# Editing a nanobody against an ArsR-type helix-turn-helix protein

The starting design is a 123-residue nanobody that rests mainly through CDR2 and CDR3 on its target, an HTH arsR-type domain-containing protein from Candidatus Bathyarchaeota.

Target: MRKVRNVKTGLKARTKILFALEKESYNALFLSNISSLSYSVVLYHLNLLKKENIVKRGRKRPYYWLLTGIGQKKLIP

Starting design: QVQLQESGGGLVQAGGSLRLSCTTSGLTISNYTLSWFRQAPGEEREFVGAIDGRRGNTDYADSVKGRFTISRDNAKNTFYLQMNSLKTEDTAVYYCAASGPGPRGELEASDYWGQGTQVTVSS

Computed backbone of the complex, before any changes:
């Protein structure tokens, strides 16, 4: 049971999504499954990352997502 | 060899209910996104809804929210579309599909499709 909310919880969720998309492209239902984040949290972060041009979305439902070139650079150490 | 087969289609009166089944072989549905689509004559194929095979999270088209429910039975490698409060505009051929992860850098995954089952809603 979680006892304390952390202001960096959003950064952890974002990192999980980016790390997954570095390996393969996924729809949001798949991302929710492999990241253990709720579907709504996954969509929230995907849409923020899209506005930053870090990810992009396919045109057909269920929408697949991938890292852009900018997103790949953010994961390289 | 992967196969998906729809069943349970037919004729139903408006306001009625119908349950479609998609029986799969050659795949483990818990590893896939499981989807329903429909296509009326002269129309483009339209997304109805999807369920994650492992955790069971769902997503529905606005036109069917509150009326249609997707479920699955991983032990039977089968997933379902429960259609309630049917309307004549729900008349279509219904297709099931299974989608896995896509290759890195590609926006489309490989999909497996059923052959379709006719649903006809009469007034």
């Amino acid at each position: 049971m979680r006892k304390v909310r952390n202001v960096k919880t959003g950064l952890k969720a974002r990192t999980k999504i980016l790390f997954a998309l570095e390996k393969e492209s996924y729809n949001a239902l798949f991302l929710s499954n492999i990241s253990s984040l709720s579907y709504s949290v996954v969509l929230y972060h995907l849409n923020l990352l899209k506005k930053e041009n870090i990810v992009k979305r396919g045109r057909k439902r269920p929408y697949y997502w991938l890292l852009t070139g900018i997103g790949q650079k953010k994961l390289i150490p | 060899q992967v196969q998906l087969q729809e069943s349970g289609g037919g004729l139903v009166q408006a306001g009625g209910s119908l349950r479609l089944s998609c029986t799969t072989s050659g795949l483990t549905i818990s590893n896939y996104t499981l989807s329903w689509f429909r296509q009326a004559p002269g129309e483009e194929r339209e997304f109805v809804g999807a369920i994650d095979g492992r955790r069971g999270n769902t997503d529905y088209a606005d036109s069917v929210k509150g009326r249609f429910t997707i479920s699955r039975d991983n032990a039977k490698n089968t997933f379902y579309l429960q259609m309630n409060s049917l309307k004549t505009e729900d008349t279509a051929v219904y297709y099931c599909a299974a989608s896995g992860p896509g290759p890195r850098g590609e926006l489309e995954a490989s999909d497996y499709w059923g052959q379709g089952t006719q649903v006809t809603v009469s007034s």

All structures and binding effects here come from computation, not measurement. Numbering is sequential along each chain rather than by an antibody scheme.

CDR2 meets target S32, N33 and Y39, and binder D59 forms a salt bridge with target R61. CDR3 hydrogen-bonds through its backbone to target S25 and Y64, while binder L107 lies across target K56, R57, G58 and L66. Each trial edits the best design so far, called the parent, and only improvements carry forward.

## Trial 1: A50P and G105A

Statement: A50P with G105A would impair recognition of the target. True?

Prediction: True, severely. Binder A50 grazes target L29 and binder G105 grazes target L66, but the variant has no reliable pose. Proline may distort its strand, or the loop may need glycine's flexibility.

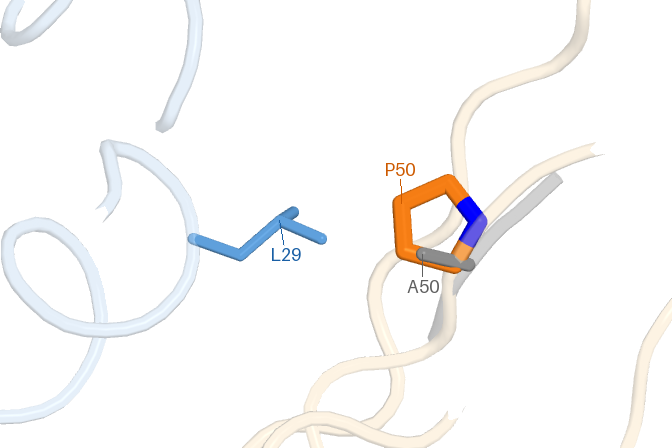
A50P near target L29, overlaid on the parent's pose, with the old side chain gray, the new one orange and target residues blue. Here and below, any dashes link polar atoms that lie close in one sampled model; the text follows the consensus of the predictions, so the two can differ.

## Trial 2: N57G and G102A

Can you tell whether binding gets worse or better with N57G and G102A?

Prediction: Better, most likely. Binder G57 gives up a hydrogen bond to target S32. Binder A102 keeps one of two hydrogen bonds to target S25 and adds packing against S25 and Y64, while binder L107 reaches target W65. The added methyl may fill a small gap, though neither edit is tested alone. Both carry forward.

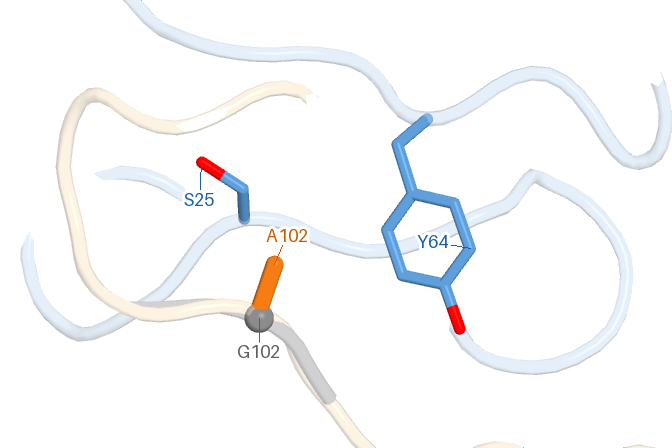
G102A beside target S25 and Y64.

## Trial 3: R54G and R104K

Could you tell me whether R54G with R104K improves predicted affinity?

Prediction: Yes, it improves. Binder K104 keeps arginine's hydrogen bond to the backbone of target E22, and trades packing on K23 for packing and a salt bridge with E22, a plausible benefit of pairing opposite charges. Binder G54 largely releases target N33, which gains a hydrogen bond from binder D52. Both edits carry forward.

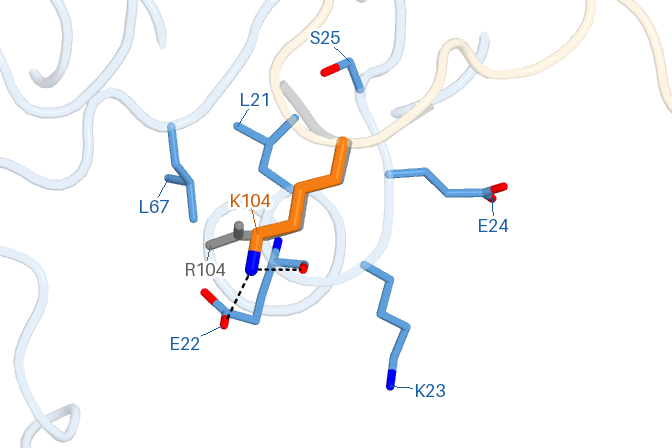
R104K among target E22, K23, E24 and S25.

## Trial 4: S99G and G100L

How does the S99G, G100L variant stack up against the parent?

Prediction: Far behind it. In the parent, binder S99 skims target Y64 and the backbone of binder G100 hydrogen-bonds to it. The variant cannot be placed with confidence, perhaps because leucine crowds this close approach.

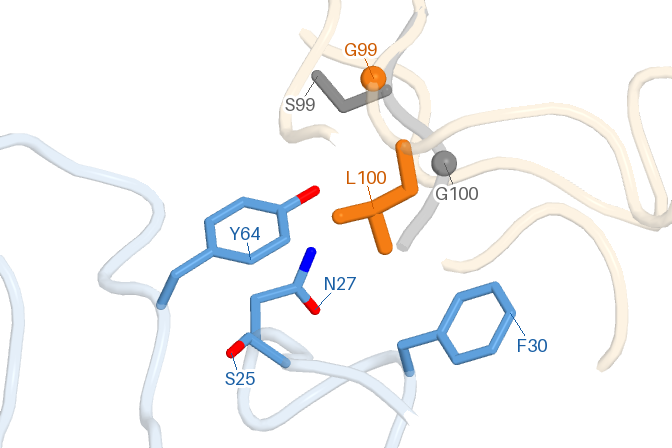
G100L and S99G overlaid on the parent's pose, near target S25, N27, F30 and Y64.

## Trial 5: D52L and L107T

Judge the D52L, L107T variant: does binding drop?

Prediction: Yes, sharply, and no dependable pose remains. Leucine cannot reproduce binder D52's hydrogen bond to target N33, and threonine offers less nonpolar surface to the target strands beneath binder L107. Either loss could be responsible.

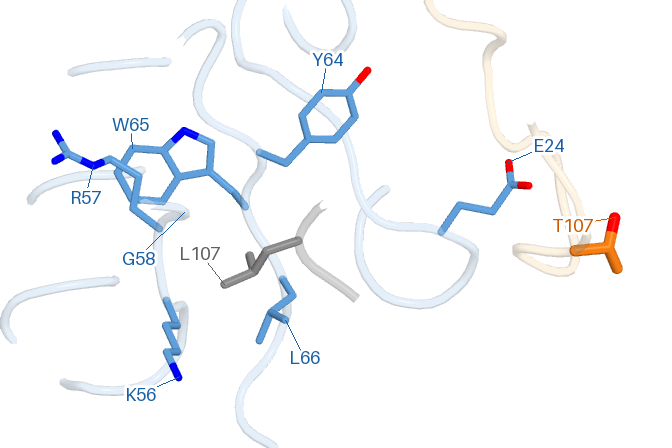
L107T overlaid on the parent's pose, near target K56, R57, G58, W65 and L66.

## Trial 6: D52N and R55V

Statement: D52N with R55V would impair recognition. True?

Prediction: True, greatly. Both new residues still lean on target N33, but binder N52 loses the hydrogen bond to it, and binder V55 loses arginine's contact with target S36. This helix may favor aspartate's acceptor oxygens, arginine's reach, or both.

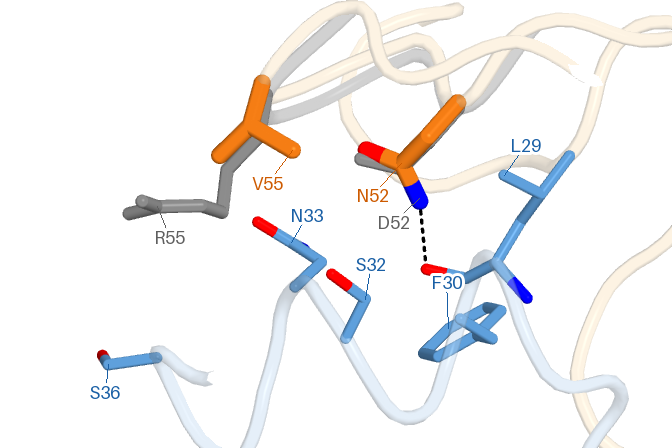
D52N and R55V near target S32, N33 and S36.

## Trial 7: T33L and L107R

Does binding get worse or better with T33L and L107R?

Prediction: Much worse, most likely, with no convincing pose. Leucine lacks the hydroxyl that suits binder T33 to hydrogen-bond with target N27. Binder R107 would bring positive charge toward target K56 and R57, which may repel it.

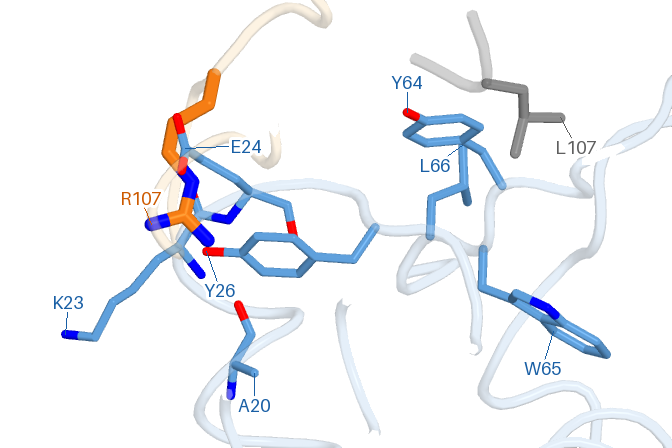
L107R overlaid on the parent's pose, near target E24, Y64, W65 and L66.

## Trial 8: A50V and E106W

Would you tell me whether A50V with E106W improves predicted affinity?

Prediction: No, it drops steeply. Binder V50 now packs against target L29, and binder W106 keeps the backbone hydrogen bond to target S25. These contacts do not explain the loss.

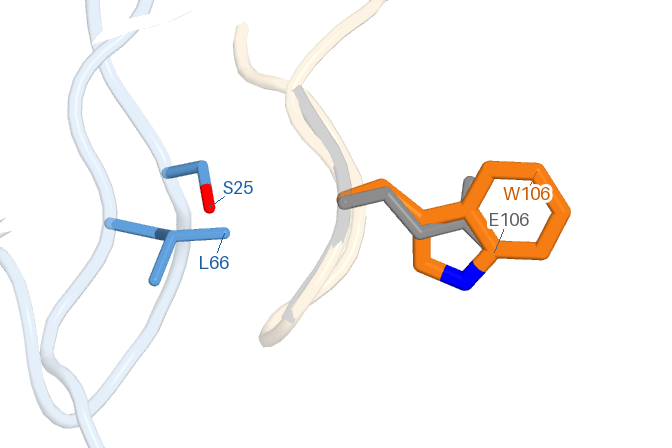
E106W near target S25 and L66.

## Trial 9: D52L and G105L

How does the D52L, G105L variant compare with the parent?

Prediction: Far behind it, without a trustworthy pose. Leucine again removes a polar partner for target N33. Binder G105 only brushes target S25 and L66, but the loop may have little room for a side chain there.

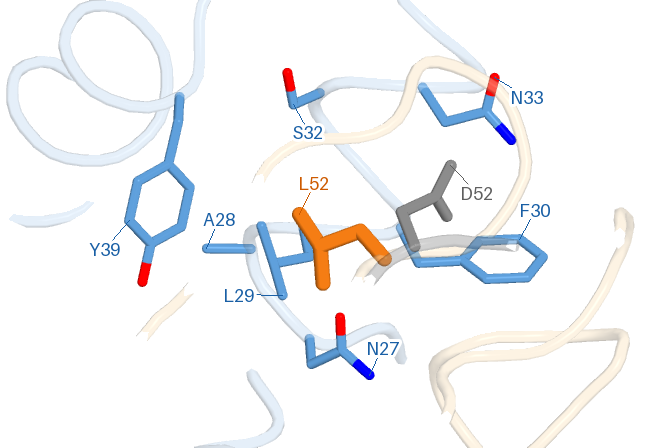
D52L overlaid on the parent's pose, near target L29, S32 and N33.

## Trial 10: T58R and P103W

Judge the T58R, P103W variant: does binding drop?

Prediction: Yes, heavily, and its placement becomes uncertain. In the parent, binder T58 lightly touches target L29 and Y39, and binder P103's backbone hydrogen-bonds to target S25. Added bulk or the loss of proline's rigidity may disturb the fit.

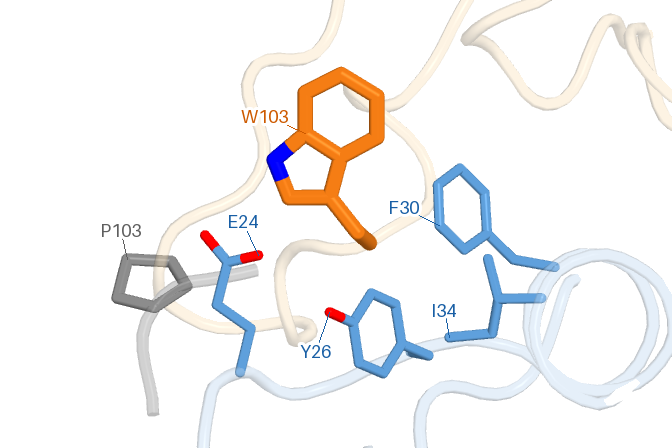
P103W overlaid on the parent's pose, near target E24, Y26, F30 and I34.

## Trial 11: K104N and L107D

Statement: K104N with L107D would impair recognition. True?

Prediction: True, badly, and no reliable pose emerges. Asparagine cannot form binder K104's salt bridge with target E22. Aspartate at binder position 107 would probably be costly to bury against the target strands.

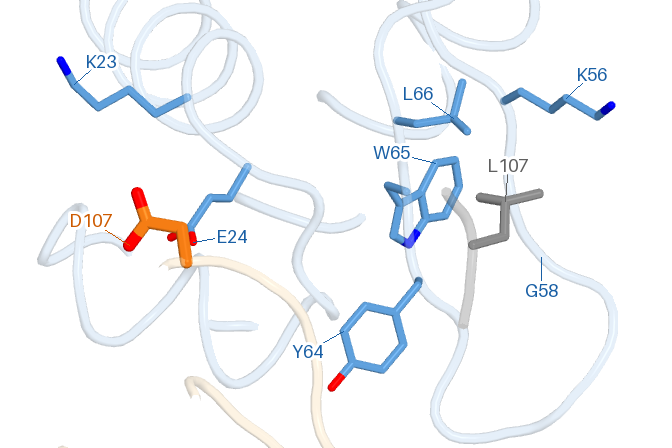
L107D overlaid on the parent's pose, near target K56, G58, W65 and L66.

## Trial 12: D52Y and G105M

Can you say whether binding gets worse or better with D52Y and G105M?

Prediction: Far worse, most likely, with no settled pose. Tyrosine may be too large to replace aspartate against target N33, and methionine may crowd the loop near target S25 and L66.

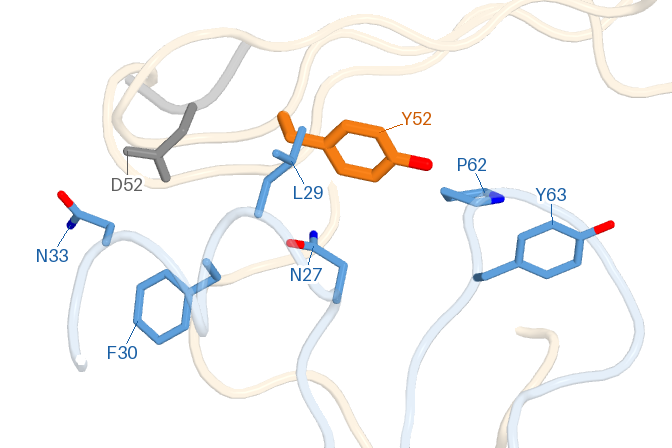
D52Y near target N27, L29, F30 and N33.

## Trial 13: P101I and P103S

Could you tell me whether P101I with P103S improves predicted affinity?

Prediction: No, it falls a long way. Binder I101 still touches target E24 and Y26 but loses F30, while binder S103 keeps the backbone hydrogen bond to target S25. Removing two prolines may also loosen the loop.

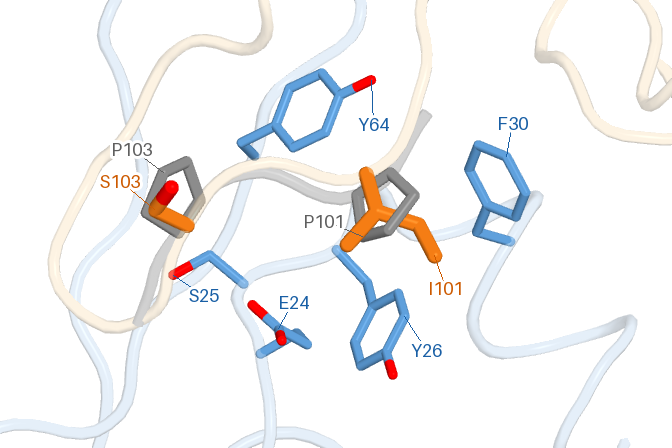
P101I and P103S near target E24, S25, Y26 and F30.

## Trial 14: E106L and L107Q

How does the E106L, L107Q variant stack up against the parent?

Prediction: Behind it. Binder L106 keeps the backbone hydrogen bond to target S25, and binder G105 gains one. Binder D52 also reaches target L29. However, binder Q107 retains only target G58 from leucine's broad patch, a loss that probably outweighs these gains.

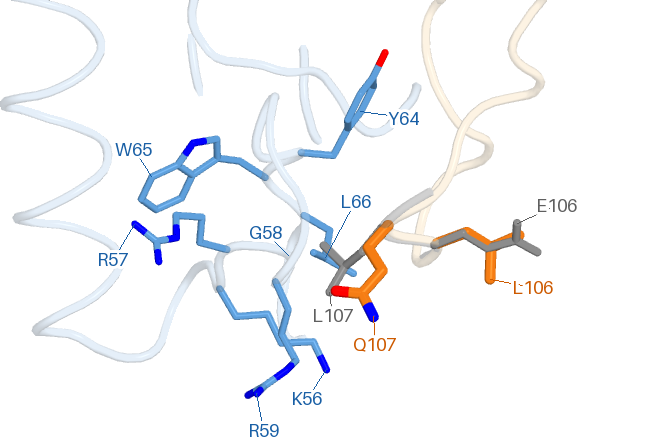
L107Q and E106L near target K56, R57, G58, W65 and L66.

## Trial 15: S99H and D111Y

Judge the S99H, D111Y variant: does binding drop?

Prediction: No, it climbs. Where serine hardly reaches, binder H99 packs against target P62 and Y64 and hydrogen-bonds to Y64. Binder Y111 grazes the same pair, whereas aspartate has no steady contact, and binder T33 loses its packing on target N27. Histidine's polar ring seems the likelier contributor, but the edits are not separated. Both carry forward.

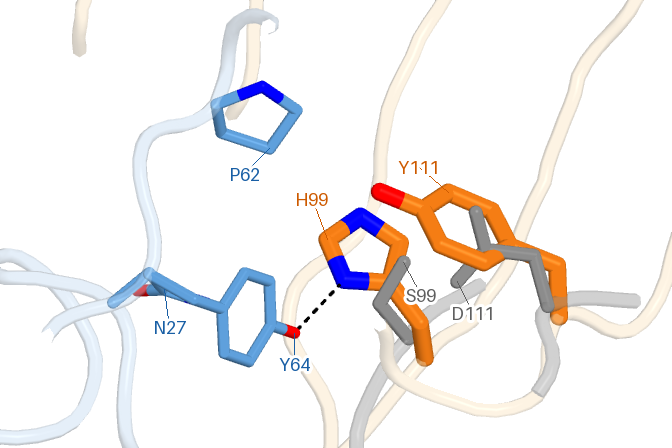
S99H and D111Y near target N27, P62 and Y64.

## Trial 16: E106P and Y111M

Statement: E106P with Y111M would impair recognition. True?

Prediction: True, strongly. Neither new residue holds a steady target contact. Binder positions 103 and 106 lose their hydrogen bonds to target S25, and binder K104 loses its hydrogen bond and packing with target E22. Proline, rigid and lacking a backbone NH, probably reshapes the loop. A new salt bridge from binder E44 to target K60 does not compensate.

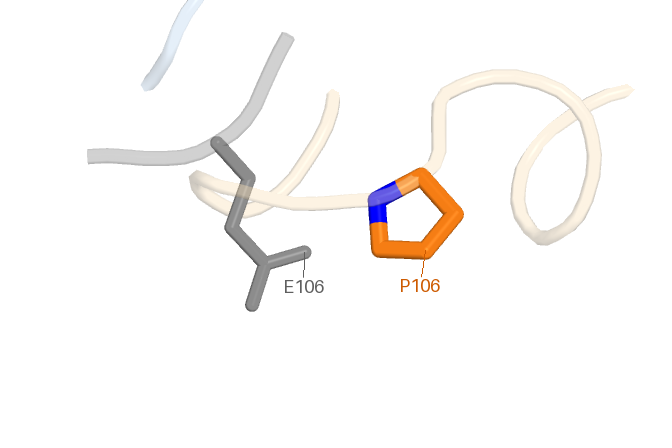
E106P with the parent overlaid on the new pose and no target residue close enough to draw.

## Trial 17: D59R and G105N

Is binding worse or better with D59R and G105N?

Prediction: Much worse, most likely, with no credible pose. Binder D59 hydrogen-bonds to target Y39 and pairs with target R61, so arginine probably turns attraction into repulsion. Asparagine may also upset binder G105's backbone hydrogen bond to target S25.

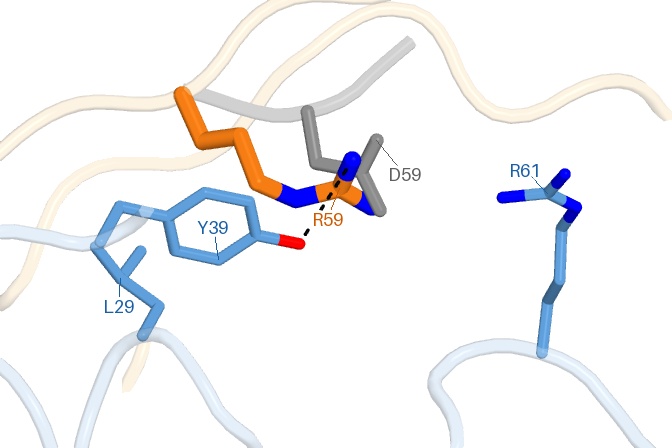
D59R near target L29, Y39 and R61.

## Trial 18: S30L and A109W

Would you tell me whether S30L with A109W improves predicted affinity?

Prediction: No, it drops sharply. Binder position 30 still grazes target N33, and position 109 still rests on target Y64. Binder T33 and E108 gain packing on target N27 and K60, respectively, but binder H99 and P103 lose their hydrogen bonds and binder K104 its packing on target E22. Tryptophan's bulk may shift CDR3.

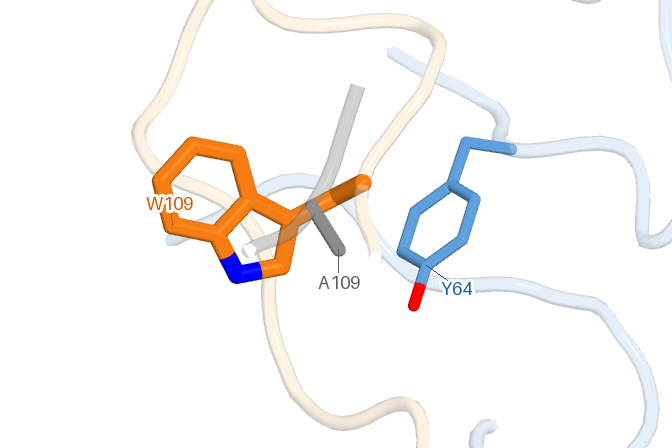
A109W beside target Y64.

## What this target wants

The best design comes from trial 15 and carries R54G, N57G, S99H, G102A, R104K and D111Y. It is predicted to bind far better than the start, with a confidently modelled interface.

Final design: QVQLQESGGGLVQAGGSLRLSCTTSGLTISNYTLSWFRQAPGEEREFVGAIDGGRGGTDYADSVKGRFTISRDNAKNTFYLQMNSLKTEDTAVYYCAAHGPAPKGELEASYYWGQGTQVTVSS

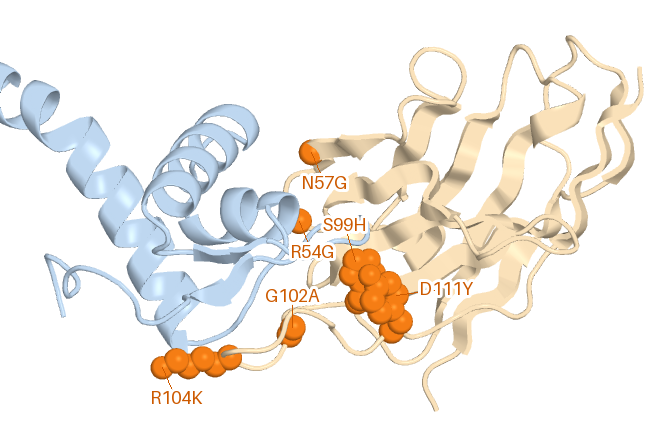
The final complex, with the target pale blue, the binder pale orange and side chains that differ from the start as orange spheres.

The predictions favor a CDR3 whose backbone hydrogen-bonds to target S25 through binder A102, P103, G105 and E106. Around it, they favor proline at 101 against target Y26 and F30, lysine at 104 for target E22, leucine at 107 across the target strands, and histidine at 99 with small residues at 100, 102 and 109 around target Y64.

Elsewhere, the favored design keeps binder T33 hydrogen-bonded to target N27, binder D52 and R55 against target N33, aromatic binder F47 on target R61 and P62, and acidic binder D59 facing target Y39 and R61.

Because edits come in pairs, blame for any single one is an inference. Still, the predictions argue against polar or charged residues at binder position 107, replacing D52 or G105, reversing the charge at 59, adding bulk at 100 or 109, and adding or removing CDR3 prolines.